Client: The target is archaeal ribonuclease P protein component 1: MITPHNILRHELIGLKVEIVSSPNKSLVGIKGRVVDETRNMLFIETEKKVVKIPKALAVFLFHLDNCKVKVDGRLLIGRPEERLKKKIKPLYPY
The starting antibody Fv is: VH: EVQLVQSGAEVKEPGSSVKVSCKASGGSFGSDPISWVRQAPGQGLEWMGVIQPSTGKTNYAQKFQGRVTITADESTTTVYMELSSLRSDDTALYYCARGLFVLIPRGYLVKILDPWGQGTLVTVSS VL: AIRMTQSPSSLSASVGDRVTITCRASQSVEYYLNWYQQKPGKAPKVLIYGADNLESGVPSRFSGSGSGTDFTLTISRLQPEDFATYYCQQSYSREFSFGGGTKVEIK

The predicted pose of the binder on its target:
Amino acid sequence: MITPHNILRHELIGLKVEIVSSPNKSLVGIKGRVVDETRNMLFIETEKKVVKIPKALAVFLFHLDNCKVKVDGRLLIGRPEERLKKKIKPLYPY
Amino acid sequence: EVQLVQSGAEVKEPGSSVKVSCKASGGSFGSDPISWVRQAPGQGLEWMGVIQPSTGKTNYAQKFQGRVTITADESTTTVYMELSSLRSDDTALYYCARGLFVLIPRGYLVKILDPWGQGTLVTVSS
Amino acid sequence: AIRMTQSPSSLSASVGDRVTITCRASQSVEYYLNWYQQKPGKAPKVLIYGADNLESGVPSRFSGSGSGTDFTLTISRLQPEDFATYYCQQSYSREFSFGGGTKVEIK
């Protein structure tokens, strides 16, 4: 089960995602599902095509089961197994 | 884009209850947490509580525990806040706001309120 | 609940001035501190989250700093559209709380 607390250490394939901020304004508003990732890239299947997005160039809004989480893509650099060491401070639940 | 639309203004007698609705529209509706925040005329913001609509789980500010009830109807994508035993100092603008998680580079998972509804004025008159 | 004390409660400043607003928590909230802007007749909107992270679309003249109990919001060159009330808000505990607000008026 993916949560905001474990998303940095989880594979992203299958998640709904939207780009909400980028220095490249043409990327803002792109949305779809993650279909693949590499160390530096996120592949998003939109209605029209699969787009290849540099992780470091965007802030992503991921849609989870009972919340949404904004993530600066620089935090997502690396493949899931490389990200297993990242730790997030505990959250008090709602 | 997600919008939160609230029910209209109300005038209430002391001792009665009020129930304000907050409907999500225009985008993905969901299970995102919804908080209620009030603002008395000319005063600051006061957080009242939150609901997780998908589970019905709530958490209330201690000041309002026992008087506030927040509920959700997923089929209509609407959250309600009911405040009972009203008194004149409950006169305020009542906002709903969506909770959003944000991962920051320092490794903290913060919570923000975004977006907010337009507010519902509740006036408690003598 | 964690008490949040803002200072000053109001201020008047000229366009172009540097404005500093402070927020003090009654106990450490680490970096779980947000800043909201509220213009008259409007709902608040988030400016800064996690002490020093600017929300998308917020002008770079806004900045935040601090951690633990002491936090600062700075507007480096005040503009006419910055006339508003500013609130800090902690999300460290399950019961959120806001500061009392700082009303910024243009001289």
Where do they meet?

Consultant: The heavy chain's CDR-H3 loop runs along the target strand K68 to D72, between the helix at P4 and the tail from K87 to Y94. Binder residues carry HC or LC, for heavy or light chain, numbered sequentially along each; unprefixed residues are the target's. Every structure and binding effect here is a computed judgment, not a measurement.

Client: Is HC D32N + HC L109N bad news for predicted binding?

Consultant: Yes, very bad news. In CDR-H1, HC N32 keeps a hydrogen bond to K68's backbone but lacks aspartate's charge for the salt bridge. In CDR-H3, polar HC N109 still touches L91 but leaves P4. Either loss could matter.

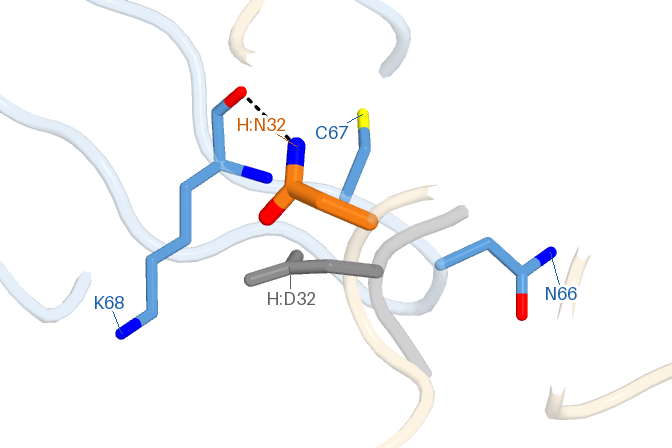
HC D32N near N66, C67 and K68, with the old side chain gray, the new one orange and target residues blue. In every panel, a dashed line is a polar contact in that particular model; the discussion ignores those that don't recur across predictions.

Client: Claim: HC G99S + HC F101V and the unchanged start are predicted to bind about equally. True or false?

Consultant: False; the variant should bind worse. The HC F101 ring lies against P4, C67, V69, L91 and Y94, whereas valine reaches only L91 and loses the backbone hydrogen bond to K68. It is probably too small, though HC S99 also gives up a faint touch on Y94.

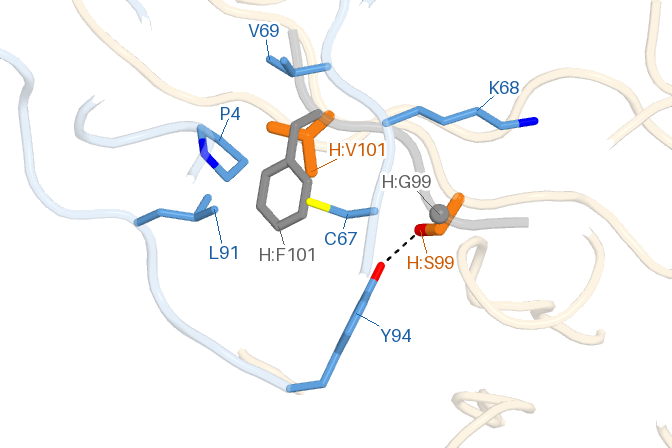
HC G99S + HC F101V with P4, C67, V69, L91 and Y94.

Client: Might HC L100R + LC S93E be expected to bind more poorly?

Consultant: Yes, far more poorly. HC L100 rests against K68 and K70, where arginine could be repelled; LC S93, in CDR-L3, has no lasting target contact. The variant cannot be placed reliably, so repulsion remains a guess.

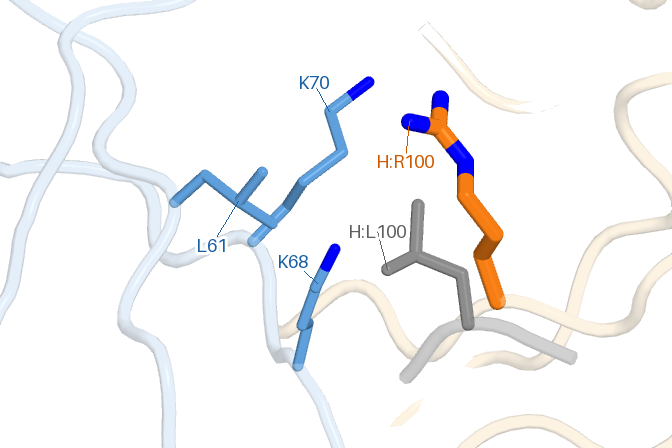
HC L100R beside L61, K68 and K70.

Client: Could HC P33V + HC L100E cost some predicted grip?

Consultant: Yes, the modelled grip loosens. HC V33 touches Y94 as proline does. HC E100 forms a salt bridge with K70 but leaves K68, and HC D32 loses its packing and hydrogen bond there. An opposite charge apparently guarantees no gain.

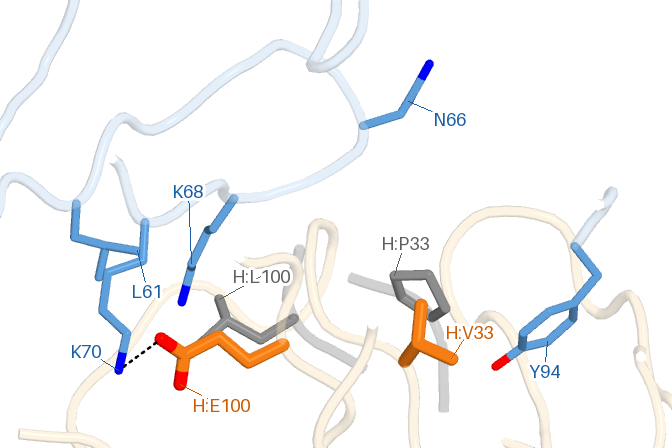
HC P33V + HC L100E with K68, K70 and Y94.

Client: Is predicted binding lost with HC S31N + HC F101Y?

Consultant: No, it's gained, and both mutations carry forward. HC N31 keeps serine's hydrogen bond to D65's backbone and adds packing on N66. HC Y101 preserves the phenylalanine's contacts, with no evident partner for its hydroxyl. Neither can be credited alone.

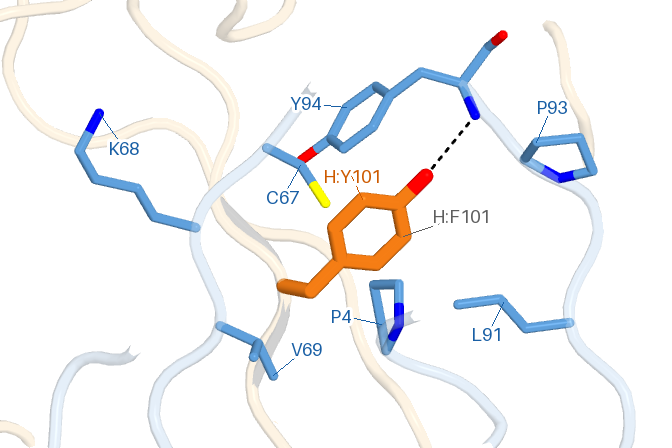
HC F101Y among P4, C67, V69, L91 and Y94.

Client: What's the predicted outcome of HC G99D + HC Y101K?

Consultant: A large reduction from the best design so far. HC D99 gains a hydrogen bond to Y94, but HC K101 drops C67, V69, Y94 and the backbone bond to K68. A flexible, charged chain seems a poor substitute for a ring on this largely nonpolar patch.

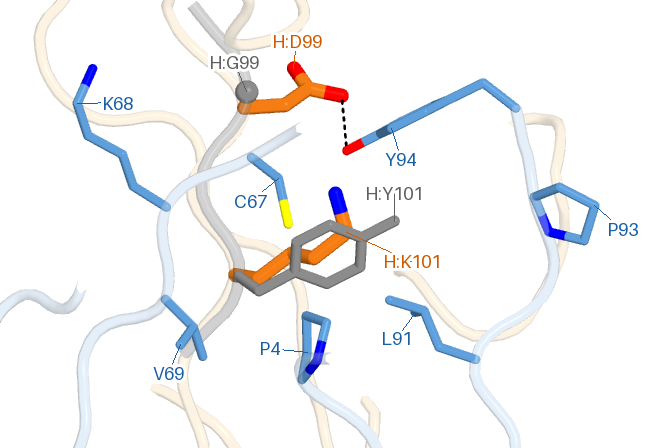
HC G99D + HC Y101K with C67, K68, V69 and Y94.

Client: Is HC N31S + HC Y101W bad news in the predictions?

Consultant: Yes, severely so. The restored HC S31 touches N66 but misses the D65 bond. Tryptophan keeps most of the ring contacts, trading L91 for Y92, yet loses the backbone bond to K68. Its bulk may disturb the pairing with the strand.

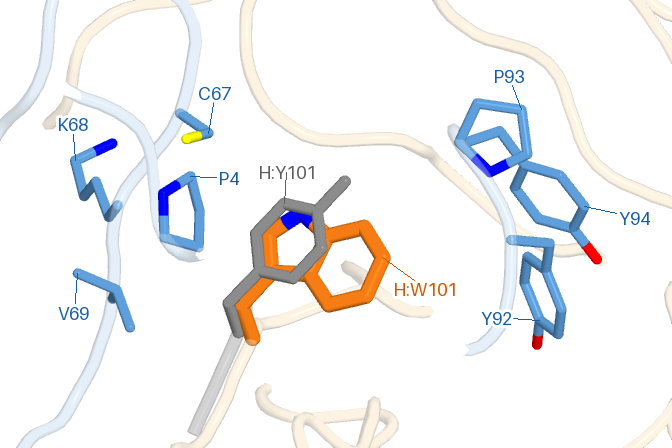
HC Y101W among P4, K68, V69 and Y92.

Client: True or false: HC Y101H + HC L103I should bind about as well as the best design so far?

Consultant: False; predicted binding is worse. The backbone bonds survive, but the smaller histidine loses L91 and Y94. Isoleucine, branching nearer the backbone than leucine, keeps L8, V69 and V71 but loses I88. Reduced packing on the tail may explain it.

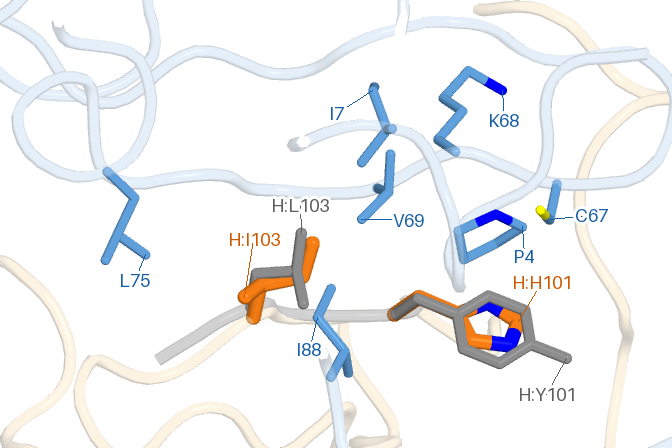
HC Y101H + HC L103I with P4, V69 and I88.

Client: Should we expect poorer binding from HC I112D + LC E55D?

Consultant: Yes, much poorer. LC D55, in CDR-L2, retains the salt bridge with K70, and HC I112 only grazes Y94 to begin with, so the contacts explain little. Replacing a hydrophobic residue with a charge might unsettle CDR-H3 itself.

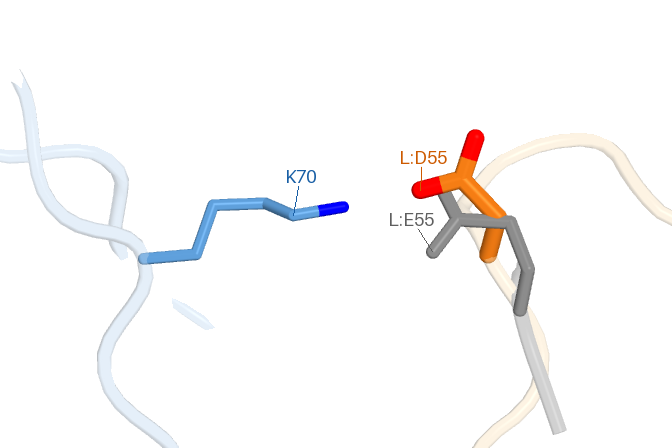
LC E55D beside K70.

Client: Could HC N31F + LC E55L weaken the modelled grip?

Consultant: Yes, it loosens sharply. HC F31 loses the D65 bond and only brushes N66, while LC L55 cannot form the K70 salt bridge. Both put hydrophobic side chains against polar partners, a plausible mismatch.

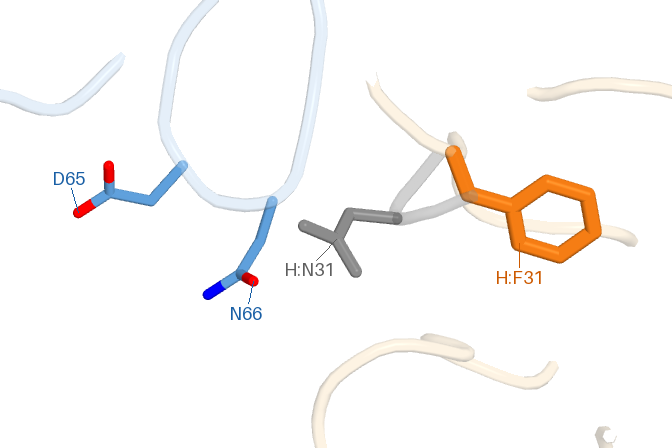
HC N31F beside D65 and N66.

Client: Is binding predicted to decline with HC P105L + HC G107L?

Consultant: No, it rises, and both join the best design so far. Proline only skims L75, while HC L105 packs against D72, R74 and L75. HC L107 keeps glycine's backbone bond to K89 and adds contact with K87. The leucines probably cover more surface, since even charged residues offer hydrocarbon to pack against. In this model, HC residues 31, 101 and 103 also have somewhat shifted contacts.

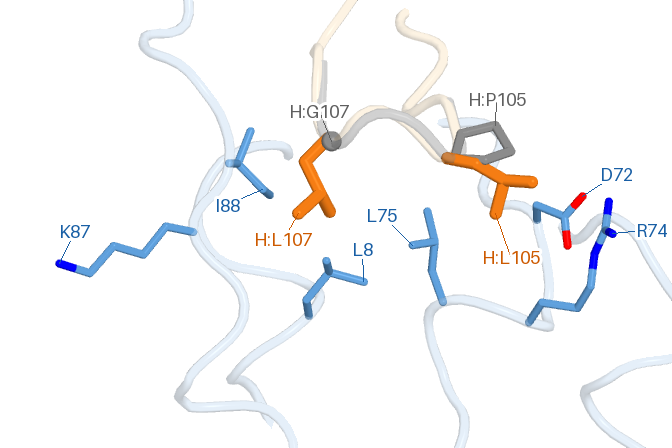
HC P105L + HC G107L with D72, R74, L75 and K87.

Client: What's the computed outcome of HC D32E + HC P33E?

Consultant: No meaningful shift, so neither is kept. The longer HC E32 preserves the packing and salt bridge with K68, suggesting that charge matters more than length here. HC E33 loses proline's contact, now with C67, while HC N31 picks one up there.

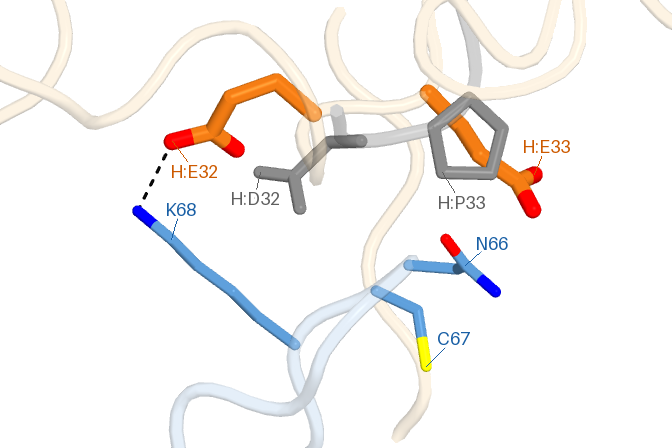
HC D32E + HC P33E near N66, C67 and K68.

Client: Is HC N31R + HC Y101K bad news for modelled binding?

Consultant: Yes, by a wide margin. HC R31 bonds to the L64 and D65 backbones, where asparagine now makes only glancing contact. But HC K101 again loses C67, V69 and the K68 backbone bond, and the HC D32 salt bridge disappears. Lysine is the common suspect in this round and its earlier one.

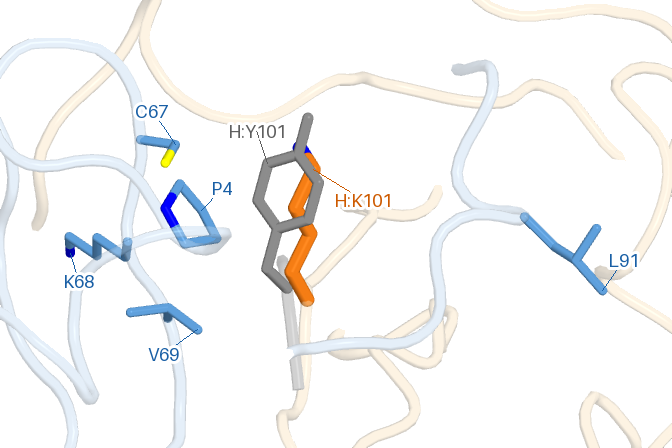
HC Y101K with P4, C67, K68 and V69.

Client: Claim: HC S54A + LC Y32R leaves predicted binding about equal. True or false?

Consultant: True, and the best design so far stands. Alanine removes a CDR-H2 hydrogen bond to N66. In CDR-L1, arginine keeps tyrosine's bond to P90's backbone, adds one to K89's and packs on L91. The changes may cancel, or both may be minor.

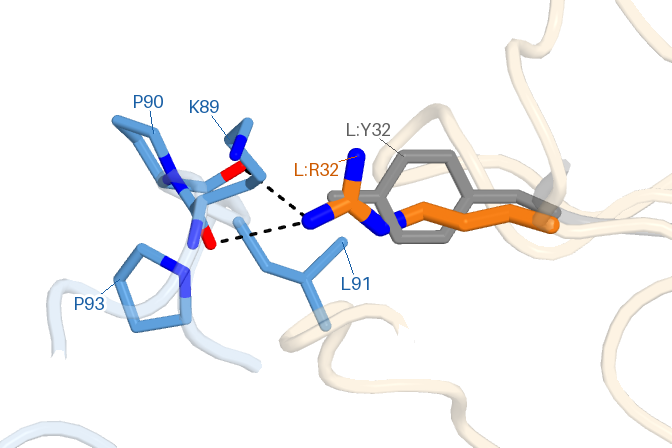
LC Y32R beside K89, P90 and L91.

Client: Might HC P33A + HC L103F be expected to bind more poorly?

Consultant: Yes, far more poorly. HC P33 touches C67, and HC L103 nestles among L8, V71, L75 and I88. A rigid ring may overfill that hydrophobic pocket, but the variant has no dependable placement to check.

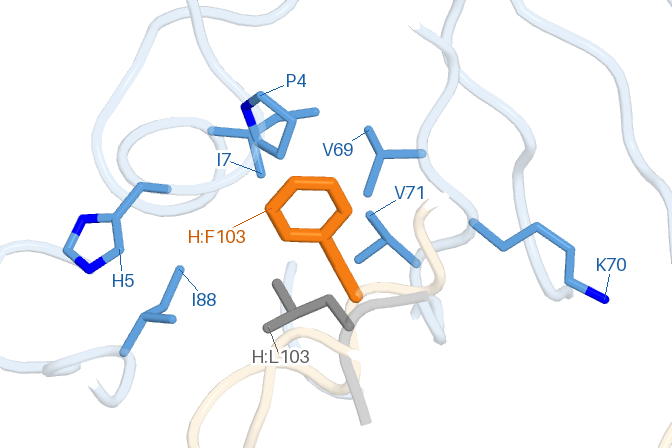
HC L103F laid onto the earlier design's pose, near I7, V69, V71 and I88.

Client: Could HC L100A + HC L103F cost predicted grip?

Consultant: Yes, a great deal, again without a trustworthy placement. Alanine is probably too short to cover K68 and K70 as leucine does. The shared HC L103F makes crowding a reasonable inference, although it is never tested alone.

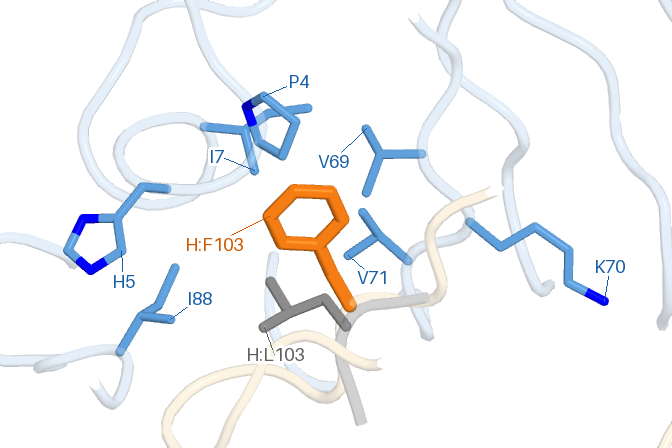
HC L103F overlaid on the earlier design's pose, with V69, K70, V71 and I88.

Client: Which design is best overall?

Consultant: The one carrying HC S31N + HC F101Y + HC P105L + HC G107L, predicted to bind far better than the start, with a confidently modelled interface: VH: EVQLVQSGAEVKEPGSSVKVSCKASGGSFGNDPISWVRQAPGQGLEWMGVIQPSTGKTNYAQKFQGRVTITADESTTTVYMELSSLRSDDTALYYCARGLYVLILRLYLVKILDPWGQGTLVTVSS VL: AIRMTQSPSSLSASVGDRVTITCRASQSVEYYLNWYQQKPGKAPKVLIYGADNLESGVPSRFSGSGSGTDFTLTISRLQPEDFATYYCQQSYSREFSFGGGTKVEIK

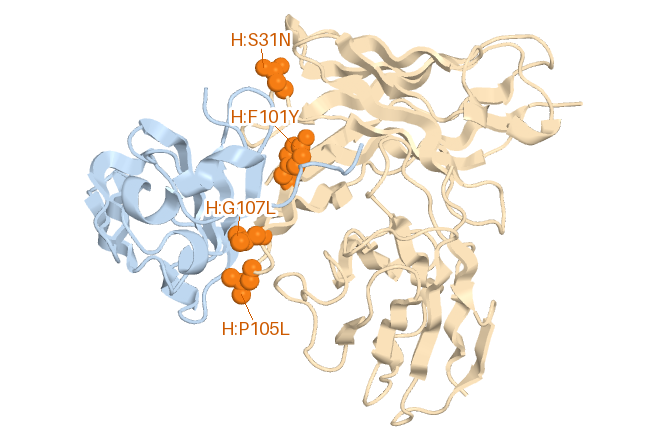
The final complex, target pale blue and binder pale orange, with side chains that differ from the start as orange spheres.

Client: What does this target want from a binder?

Consultant: The predictions favor a CDR-H3 that pairs backbone to backbone with K68, K70 and K89 and presents mostly hydrophobic side chains. That means tyrosine or phenylalanine at HC 101 against P4, C67 and V69, and leucine at HC 103 in the pocket by V71. Further leucines sit at HC 100 over the lysines, HC 105 by L75, HC 107 by K87 and HC 109 by P4 and L91.

Around that core, they favor aspartate or glutamate at HC 32 for K68, glutamate at LC 55 for K70, and asparagine at HC 31 near N66.

They disfavor variants with valine, histidine, lysine or tryptophan at HC 101, isoleucine or phenylalanine at HC 103, a charge or alanine at HC 100, or either of those acids neutralized. Since mutations come in pairs, each single-position preference remains an inference.